# Putting Questions to a Nanobody Interface

The target is an AMP-activated protein kinase glycogen-binding domain-containing protein from the PVC group.

Target sequence: MKPLKQGKTKAAVEKSTRKTFLLTAAPGSEVYIAGTMNKWNPKQHKMKDTRNNGKYTITLMLPKGLYEYKFVVNGNWQVDPDCQNWVRNPMGTLNSIVNVD

Starting nanobody, numbered sequentially from its first residue: QVQLVESGGGVVQPGRSLRLSCAASGSIFEILLMGWYRQAPGKQRELVASIESGSGTTNYADSVKGRFTISRDNSKNTMYLQMNSLKPEDTAVYYCYAIAVLDPSSYVELGYSYWGQGTQVTVSS

Co-folded model of the target and the binder:
């Protein structure tokens, strides 16, 4: 019995899209993004301020859909202040929400 | 439909205190979060402090911990920032920020973010 290899299909093409997240914060900060995309791991996705001017970015390959997230700045969890939409999590705190399409 | 009005900014000497106020008005069902951001000339906007209404969770930037205190008066939709031991590095425009729900019928309780016009704080001798 041989497994059939599936070629690239419409599902494979729709699996991920580039999404860039931006946070402005003090230069020299340690900045991560955490959310549903990484099971809320605050140490997995470090954002970079390449010019040391306080603009932190990360680009993630994300499937289409809705994601809840926060930024973690020097260990402090904060919402994305430029996000249009918010959701209250079960603990009563706010998460930013973004639609990747 | 939501307006945020800051007050209490001004010019003070290093080591002194200042208290900022932000009043939210308009057709508001619930304010979920209020906070202060600041932007100094040539620098990026940064979070100073925030407070969430549901959990009561507060956040402070490391640079202000122990010196600044955020508080809310929920009966007036007003937030305060007590700024003690002010330093020249605290010089910036301070913006009030809020996340508010206007219509309680939302399934997800989606809120919108709002910004004030800003109030100048200058710390110099």
């Amino acid at each position: 019995m041989k497994p059939l290899k599936q070629g690239k299909t419409k599902a494979a093409v729709e699996k991920s899209t580039r999404k860039t997240f931006l946070l402005t914060a003090a230069p020299g900060s340690e900045v991560y993004i955490a959310g549903t995309m990484n099971k809320w791991n605050p140490k997995q996705h470090k954002m970079k301020d390449t010019r040391n001017n306080g603009k932190y970015t990360i680009t993630l390959m994300l499937p289409k859909g809705l994601y809840e997230y926060k930024f973690v700045v020097n260990g402090n969890w904060q919402v994305d202040p430029d996000c249009q939409n918010w959701v209250r999590n079960p603990m009563g705190t706010l998460n930013s929400i973004v639609n990747v399409d | 439909q939501v307006q945020l009005v800051e007050s209490g900014g001004g010019v003070v000497q290093p080591g002194r205190s200042l208290r900022l106020s932000c009043a939210a008005s308009g057709s508001i069902f619930e304010i979920l979060l209020m906070g202060w951001y600041r932007q100094a000339p040539g620098k990026q906007r940064e979070l100073v402090a925030s407070i969430e209404s549901g959990s009561g969770t507060t956040n402070y930037a490391d640079s202000v911990k122990g010196r600044f205190t955020i508080s809310r008066d929920n009966s007036k939709n007003t937030m305060y920032l007590q700024m003690n031991s002010l330093k020249p590095e605290d010089t910036a425009v301070y913006y009030c920020y809020a996340i508010a729900v206007l219509d309680p019928s939302s399934y997800v309780e989606l809120g919108y973010s709002y910004w004030g016009q800003g109030t100048q704080v200058t710390v110099s001798s």

All structures and binding outcomes in this document are computational predictions, not measured values.

## L32W with L33Q

Problem: Leu32 and Leu33 sit side by side in the binder's CDR1. What happens if one becomes a large aromatic and the other a polar amide?

Solution: The mutant ranks worse than the starting design, which stays the current lead. Both leucines pack on the target's Leu94, and the model places neither Trp32 nor Gln33 with any confidence. Glutamine is probably too polar for a greasy neighbor, but the pair does not show which swap does the harm.

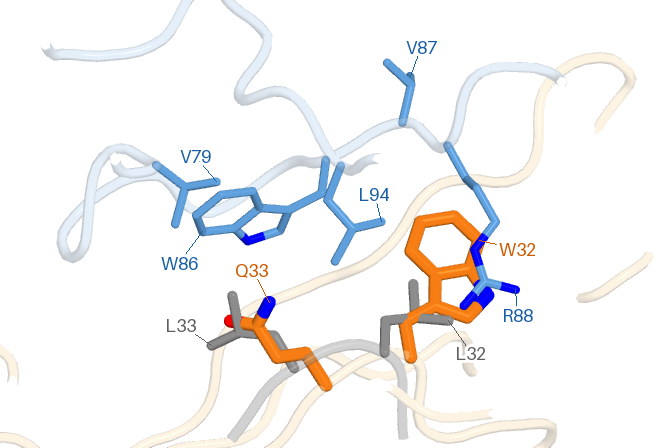
Close-up of L32W and L33Q, with the old side chains gray, the new ones orange, and target residues Val79, Trp86, Val87, Arg88 and Leu94 blue. In every panel, a dashed line is a polar contact in that particular model; the text counts only contacts that most of the models share.

## Y107P

Problem: Tyr107 lies in the long CDR3 loop. Does the binder need an aromatic ring here, or will proline do?

Solution: Proline ranks better, and Y107P joins the current lead. Neither Tyr107 nor Pro107 holds a steady contact with the target, so the contacts leave the predicted gain unexplained.

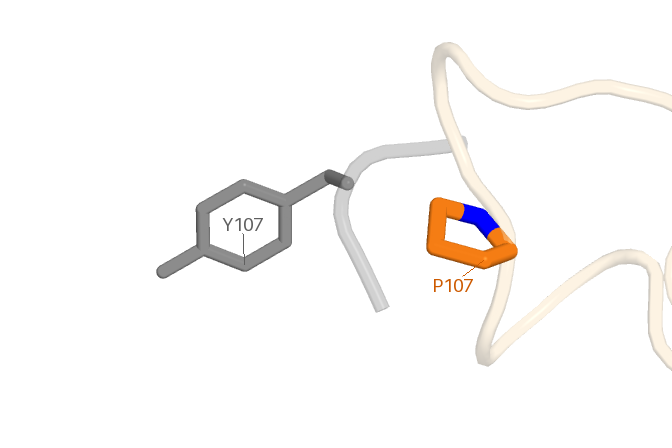
Close-up of Y107P, with the old binder laid onto the new pose and no target residue near enough to be drawn.

## V101R

Problem: Val101 is another CDR3 residue, small and greasy. Can it become a long, positively charged arginine?

Solution: The swap is predicted to destabilize the complex strongly; it ranks far worse, and the lead is unchanged. Val101 has no steady target contact to lose, yet Arg101 has no reliable position in the model. The likeliest reason is that this part of the loop has no good place for a long charged chain.

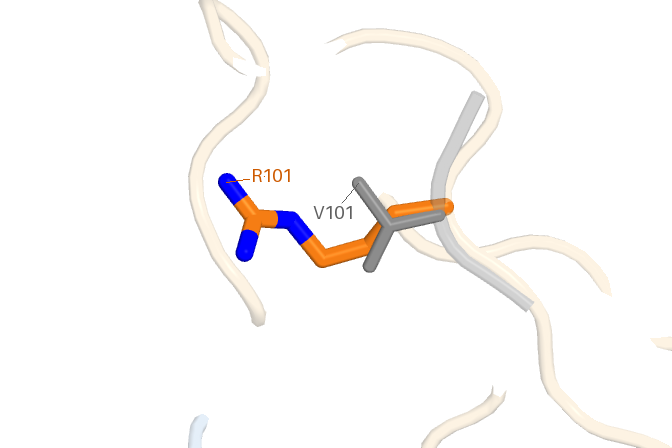
Close-up of V101R, with the variant laid onto the earlier design's pose and no target residue near enough to be drawn.

## S53V with T57I

Problem: Ser53 and Thr57 are small polar residues in CDR2. What if both turn greasy?

Solution: The double mutant ranks better and becomes the current lead, now carrying Y107P, S53V and T57I. The contacts hardly predict this. Ser53 only brushes the target's Arg88, and Val53 touches nothing steadily; Thr57 has no steady contact, and Ile57 just grazes Thr93. Elsewhere, the binder's Val108 and Ser113 stop packing on Val87 and Trp86. The gain belongs to the pair, and its cause stays open.

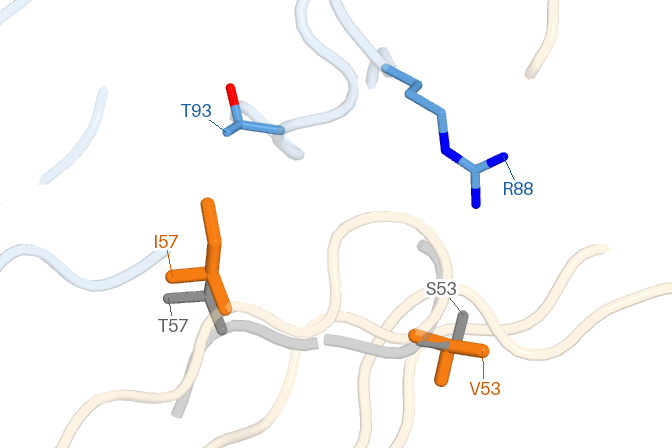
Close-up of S53V and T57I, with target residues Arg88 and Thr93.

## Y112K

Problem: Tyr112 is in CDR3. Does trading its ring for a flexible positive charge matter?

Solution: Hardly at all: the mutant ranks level with the current lead, which is kept. Tyr112 makes only a glancing contact with the target's Trp86, and so does Lys112. The hydrogen bond from Tyr60's backbone to Asn76 disappears from the model without a clear penalty. With so light a contact, the side chain's identity probably counts for little.

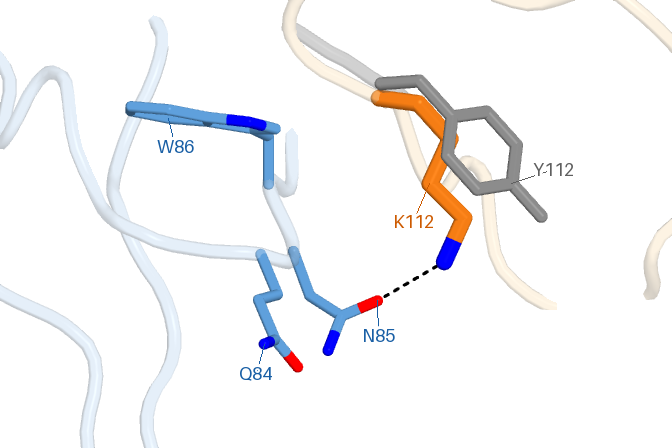
Close-up of Y112K, with target residues Gln84, Asn85 and Trp86.

## L32G with I99F

Problem: Take the side chain away at position 32 in CDR1, and put a bulkier aromatic at position 99 in CDR3. Can one make up for the other?

Solution: No; the pair ranks far worse, and the lead stands. Leu32 packs on the target's Leu94, while Gly32 merely skims Trp86, Arg88 and Leu94. Ile99 packs on Trp86 and Leu94; Phe99 keeps Trp86, gains Val79 and loses Leu94. Val101 newly packs on Trp86, and Tyr60's backbone bond to Asn76 is lost. Reduced greasy cover over Leu94 is a plausible reason, though the two swaps cannot be separated.

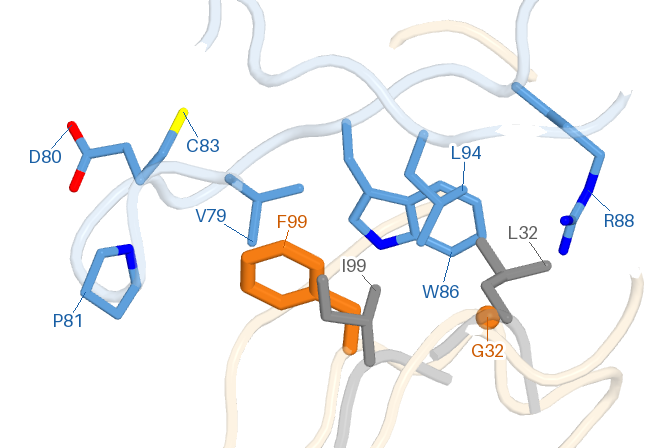
Close-up of L32G and I99F, with target residues including Val79, Trp86, Arg88 and Leu94.

## E109R

Problem: Glu109 sits in CDR3. What does reversing its charge do?

Solution: Very little: the mutant ranks about even with the current lead, which does not change. In the lead's model Glu109 only grazes the target's Trp86 and Val87, and Arg109 only grazes Trp86. The salt bridge Glu109 makes with Arg88 in the starting design is already absent, so there is probably little charge pairing left to lose.

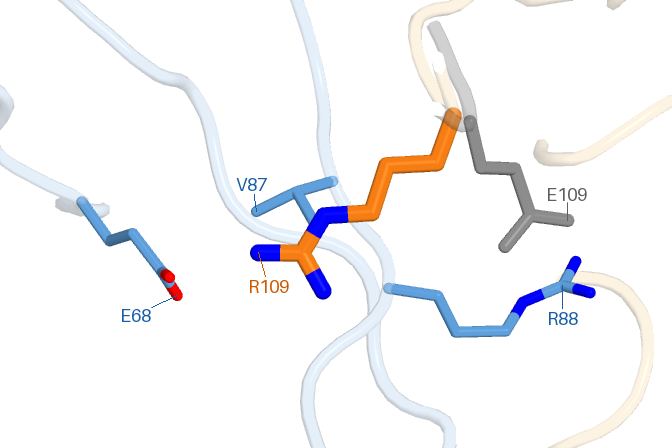
Close-up of E109R, with target residues Glu68, Val87 and Arg88.

## G54Q with I99R

Problem: The binder's Gly54, in CDR2, gains a polar side chain, while Ile99 in CDR3 becomes arginine. Does the interface accept both?

Solution: The double mutant ranks far worse, so the lead holds. Gly54 barely meets the target's Arg88, whereas Ile99 packs on Trp86 and Leu94. Neither replacement has a dependable place in the model. A charge where a greasy side chain was packing is a likely problem, but G54Q may share the blame.

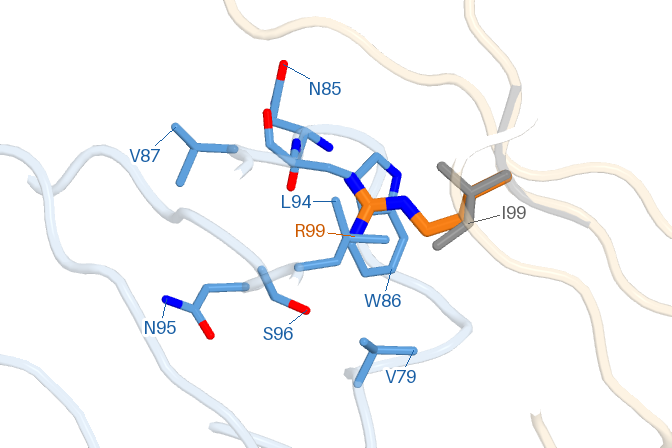
Close-up of I99R, with the variant laid onto the earlier design's pose, beside target residues including Val79, Trp86 and Leu94.

## Y97R with G111K

Problem: Two CDR3 positions, Tyr97 and Gly111, both take on positive charge. Is that tolerated?

Solution: It is predicted to destabilize the complex badly, and the current lead remains. Tyr97 packs on the target's Pro81 and its side chain hydrogen-bonds to that residue's backbone; Gly111 lightly touches Gln84 and Trp86. The model is unsure where either new side chain goes. Losing the aromatic ring beside Pro81 may matter, but the pair leaves that unproven.

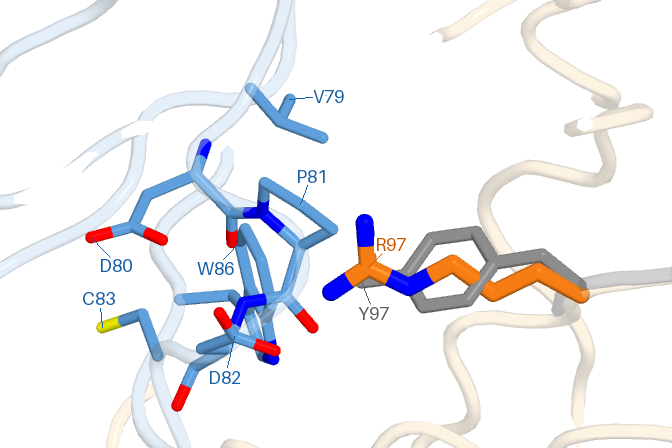
Close-up of Y97R, with the variant laid onto the earlier design's pose, beside target residues including Pro81, Asp82 and Trp86.

## I99P

Problem: Here position 99 in CDR3 changes alone. Is proline, also nonpolar, an adequate stand-in for isoleucine?

Solution: Far from it: the mutant ranks far worse, and the lead keeps Ile99. Isoleucine packs on the target's Trp86 and Leu94, while Pro99 cannot be placed with confidence. Being nonpolar is evidently not enough in the model; isoleucine's larger side chain may fill the site better.

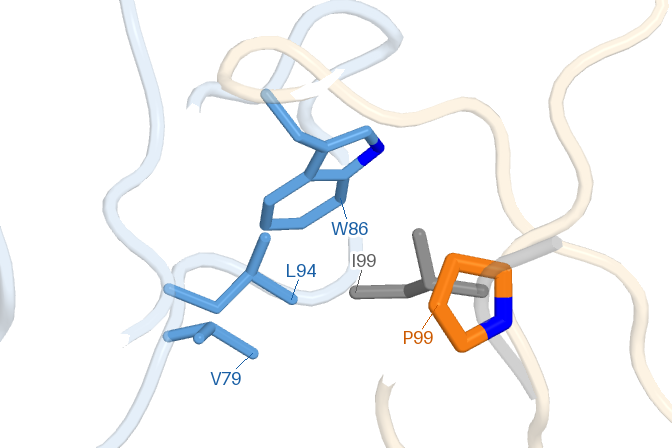
Close-up of I99P, with the variant laid onto the earlier design's pose, beside target residues Val79, Trp86 and Leu94.

## Y97W

Problem: Tyr97 changes alone this time, from one aromatic to another. Is any ring good enough?

Solution: Apparently not, since tryptophan ranks far worse and the current lead survives. Tyr97's packing on the target's Pro81 and its side-chain hydrogen bond to the Pro81 backbone give way to a Trp97 with no trustworthy position. Tryptophan is bulkier, so size is a reasonable suspect.

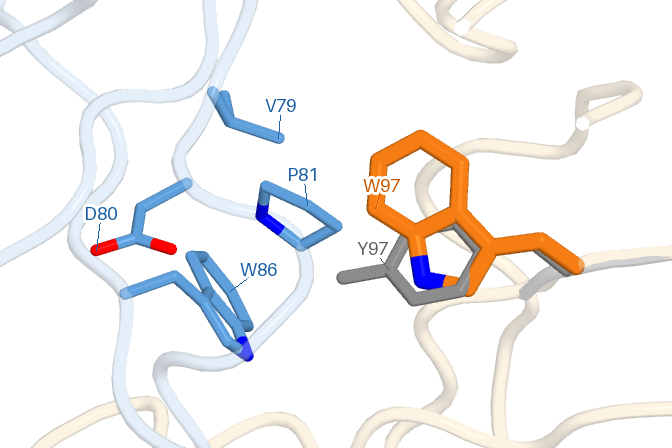
Close-up of Y97W, with target residues Val79, Asp80, Pro81 and Trp86.

## L32P with N59Y

Problem: Leu32 in CDR1 becomes proline, and Asn59 in CDR2 becomes a large aromatic. What is the combined effect?

Solution: The pair ranks far worse, leaving the lead as it is. Pro32 still packs on the target's Leu94, as leucine does. Asn59's side-chain hydrogen bond to the backbone of Trp77 is replaced by Tyr59 packing on Asn76. Val108 gains packing on Val87, but Leu33 loses Val79, Glu52 loses its bond to Leu94's backbone, and Tyr60's backbone loses Asn76. Swapping a small polar side chain for a bulky ring may cost that bond, yet neither swap can be singled out.

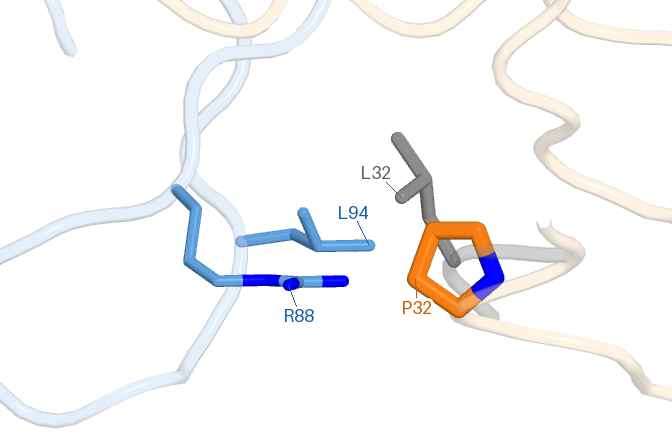
Close-up of L32P, with target residues Arg88 and Leu94.

## L33N with G111F

Problem: Can Leu33 in CDR1 turn polar while Gly111 in CDR3 gains a large ring?

Solution: The mutant ranks far worse; the lead is retained. Leu33 packs on the target's Val79 and Leu94, and Gly111 skims Gln84 and Trp86. Both new side chains are poorly defined in the model. Asparagine is a weak match for two greasy partners, which may explain part of the loss.

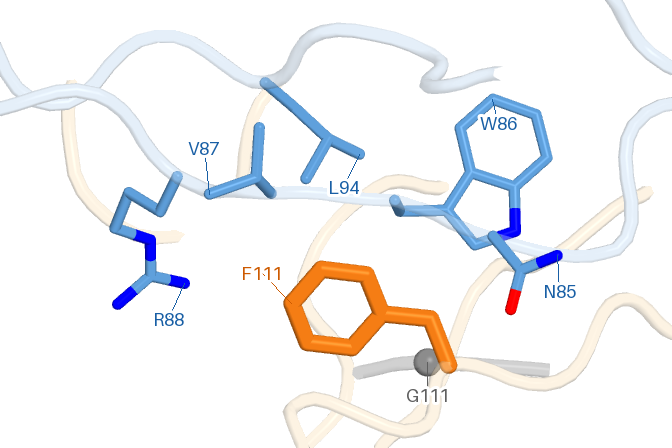
Close-up of G111F, with the variant laid onto the earlier design's pose, beside target residues including Trp86, Arg88 and Leu94.

## I57F with S113E

Problem: The lead's Ile57, in CDR2, grows into phenylalanine, and Ser113 in CDR3 becomes glutamate. Is there room?

Solution: The prediction is a large destabilization, and the lead stays put. Ile57 only grazes the target's Thr93, and Ser113 lightly touches Pro81, Cys83, Gln84 and Trp86. Neither newcomer is placed reliably. Both are larger than what they replace, so crowding is possible, but the swaps are not tested apart.

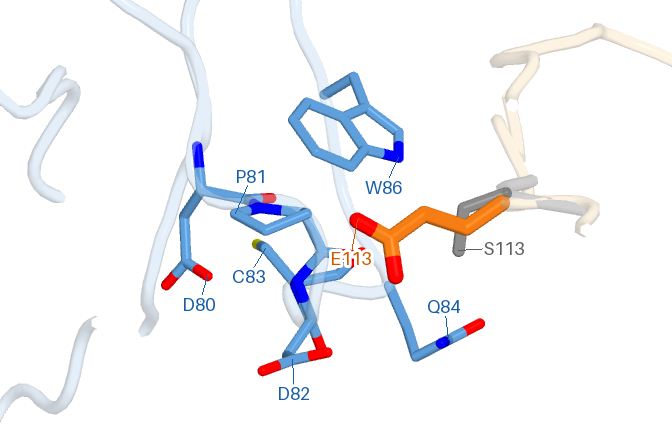
Close-up of S113E, with the variant laid onto the earlier design's pose, beside target residues including Pro81, Gln84 and Trp86.

## L33R with E52L

Problem: Leu33 in CDR1 becomes charged, and the charged Glu52 in CDR2 becomes greasy. Can the two exchange characters?

Solution: They cannot, by this prediction: the mutant ranks far worse and the lead is kept. Leu33 packs on the target's Val79 and Leu94. Glu52 forms a salt bridge with Lys70, packs on Leu94 and hydrogen-bonds to its backbone. Neither replacement settles in the model. Leucine has no charge to offer Lys70, a likely part of the loss.

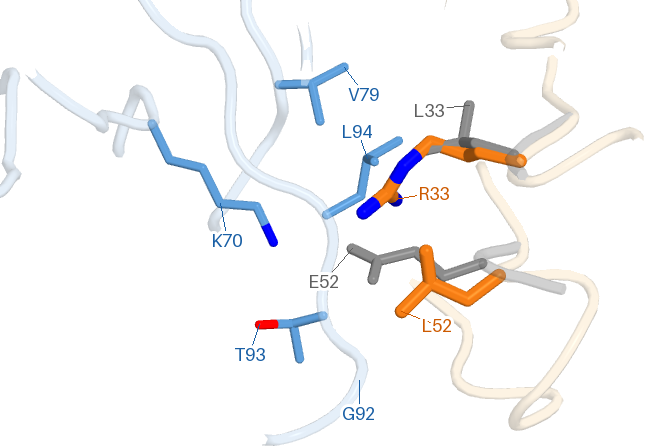
Close-up of L33R and E52L, with the variant laid onto the earlier design's pose, beside target residues including Lys70, Val79 and Leu94.

## L32P with L33S

Problem: Both CDR1 leucines change again, to proline and serine. How much greasy surface can go?

Solution: Not this much: the pair ranks far worse, and the current lead persists. Leu32 packs on the target's Leu94, and Leu33 on Val79 and Leu94; the model is confident of neither replacement. Serine is small and polar, so lost greasy contact is the natural inference for the pair.

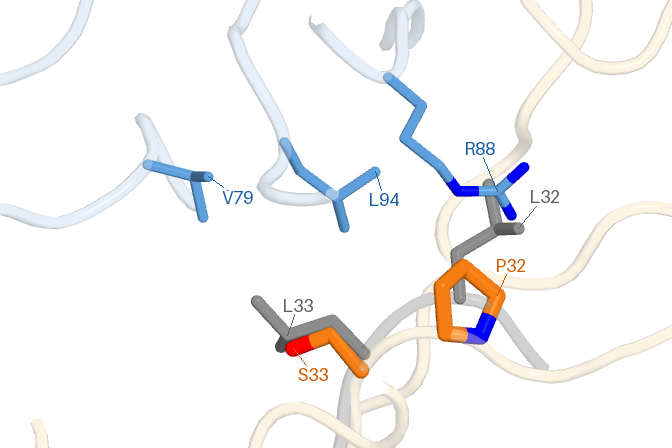
Close-up of L32P and L33S, with target residues Val79, Arg88 and Leu94.

## L32V with Y112N

Problem: Leu32 is trimmed to valine, still greasy, while Tyr112 in CDR3 becomes a small polar asparagine. Does the interface suffer?

Solution: It is predicted to stabilize the complex; the mutant ranks better and takes over as the lead. Leu32 packs on the target's Leu94, while Val32 packs on both Trp86 and Leu94. Asn112 brushes Gln84 as well as Trp86, which Tyr112 already grazes. Val101 now packs on Trp86 and Leu110 on Asn85, though Tyr97 loses its hydrogen bond to Pro81's backbone. Extra greasy contact around Trp86 may help, but the credit is shared.

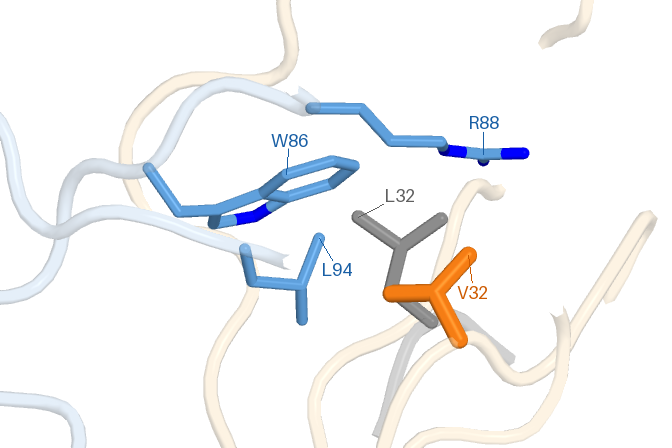
Close-up of L32V, with target residues Trp86, Arg88 and Leu94.

## The Overall Best

The last lead is the overall best. It carries L32V, S53V, T57I, Y107P and Y112N, and ranks far better than the starting design. The model is moderately confident of its interface.

Final sequence: QVQLVESGGGVVQPGRSLRLSCAASGSIFEIVLMGWYRQAPGKQRELVASIEVGSGITNYADSVKGRFTISRDNSKNTMYLQMNSLKPEDTAVYYCYAIAVLDPSSPVELGNSYWGQGTQVTVSS

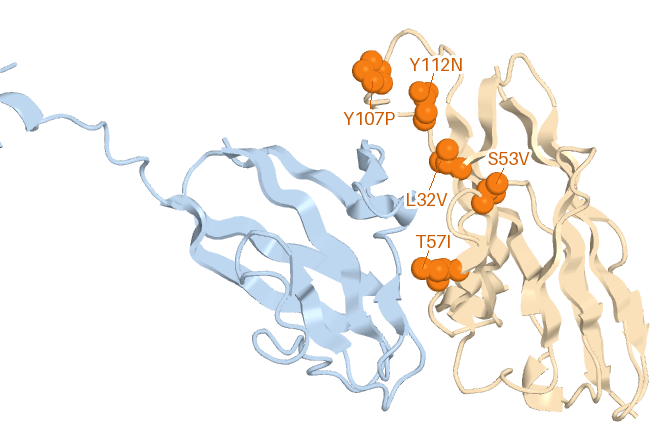
The whole final complex, with the target pale blue, the binder pale orange, and side chains that differ from the start shown as orange spheres.

## What This Target Wants from a Binder

The predictions favor a greasy center. Binder positions 32, 33 and 99 face the target's Val79, Trp86 and Leu94. Valine serves at 32 in the final design, leucine stays at 33, and isoleucine at 99. Every polar or charged swap tried at 33 ranks worse, though always alongside another edit; at 99, proline fails on its own.

Beside Pro81, they favor tyrosine at 97: tryptophan alone ranks far worse. Its packing persists in the final model, while its hydrogen bond does not.

Around this center, polar partners matter in the model. Glu52 pairs with Lys70, Glu30 with Arg88, and Arg45 with Asp82, while Asn59 bonds to Trp77's backbone. Only 52 and 59 are tested, each in a losing pair, so keeping them is sensible rather than proven.

What to avoid is clearest at 101, where arginine alone ranks far worse. Larger side chains at 54, 111 and 113 appear only in losing pairs, so caution is fair. Positions 109 and 112 look forgiving, and proline at 107 is favored for reasons the contacts do not reveal.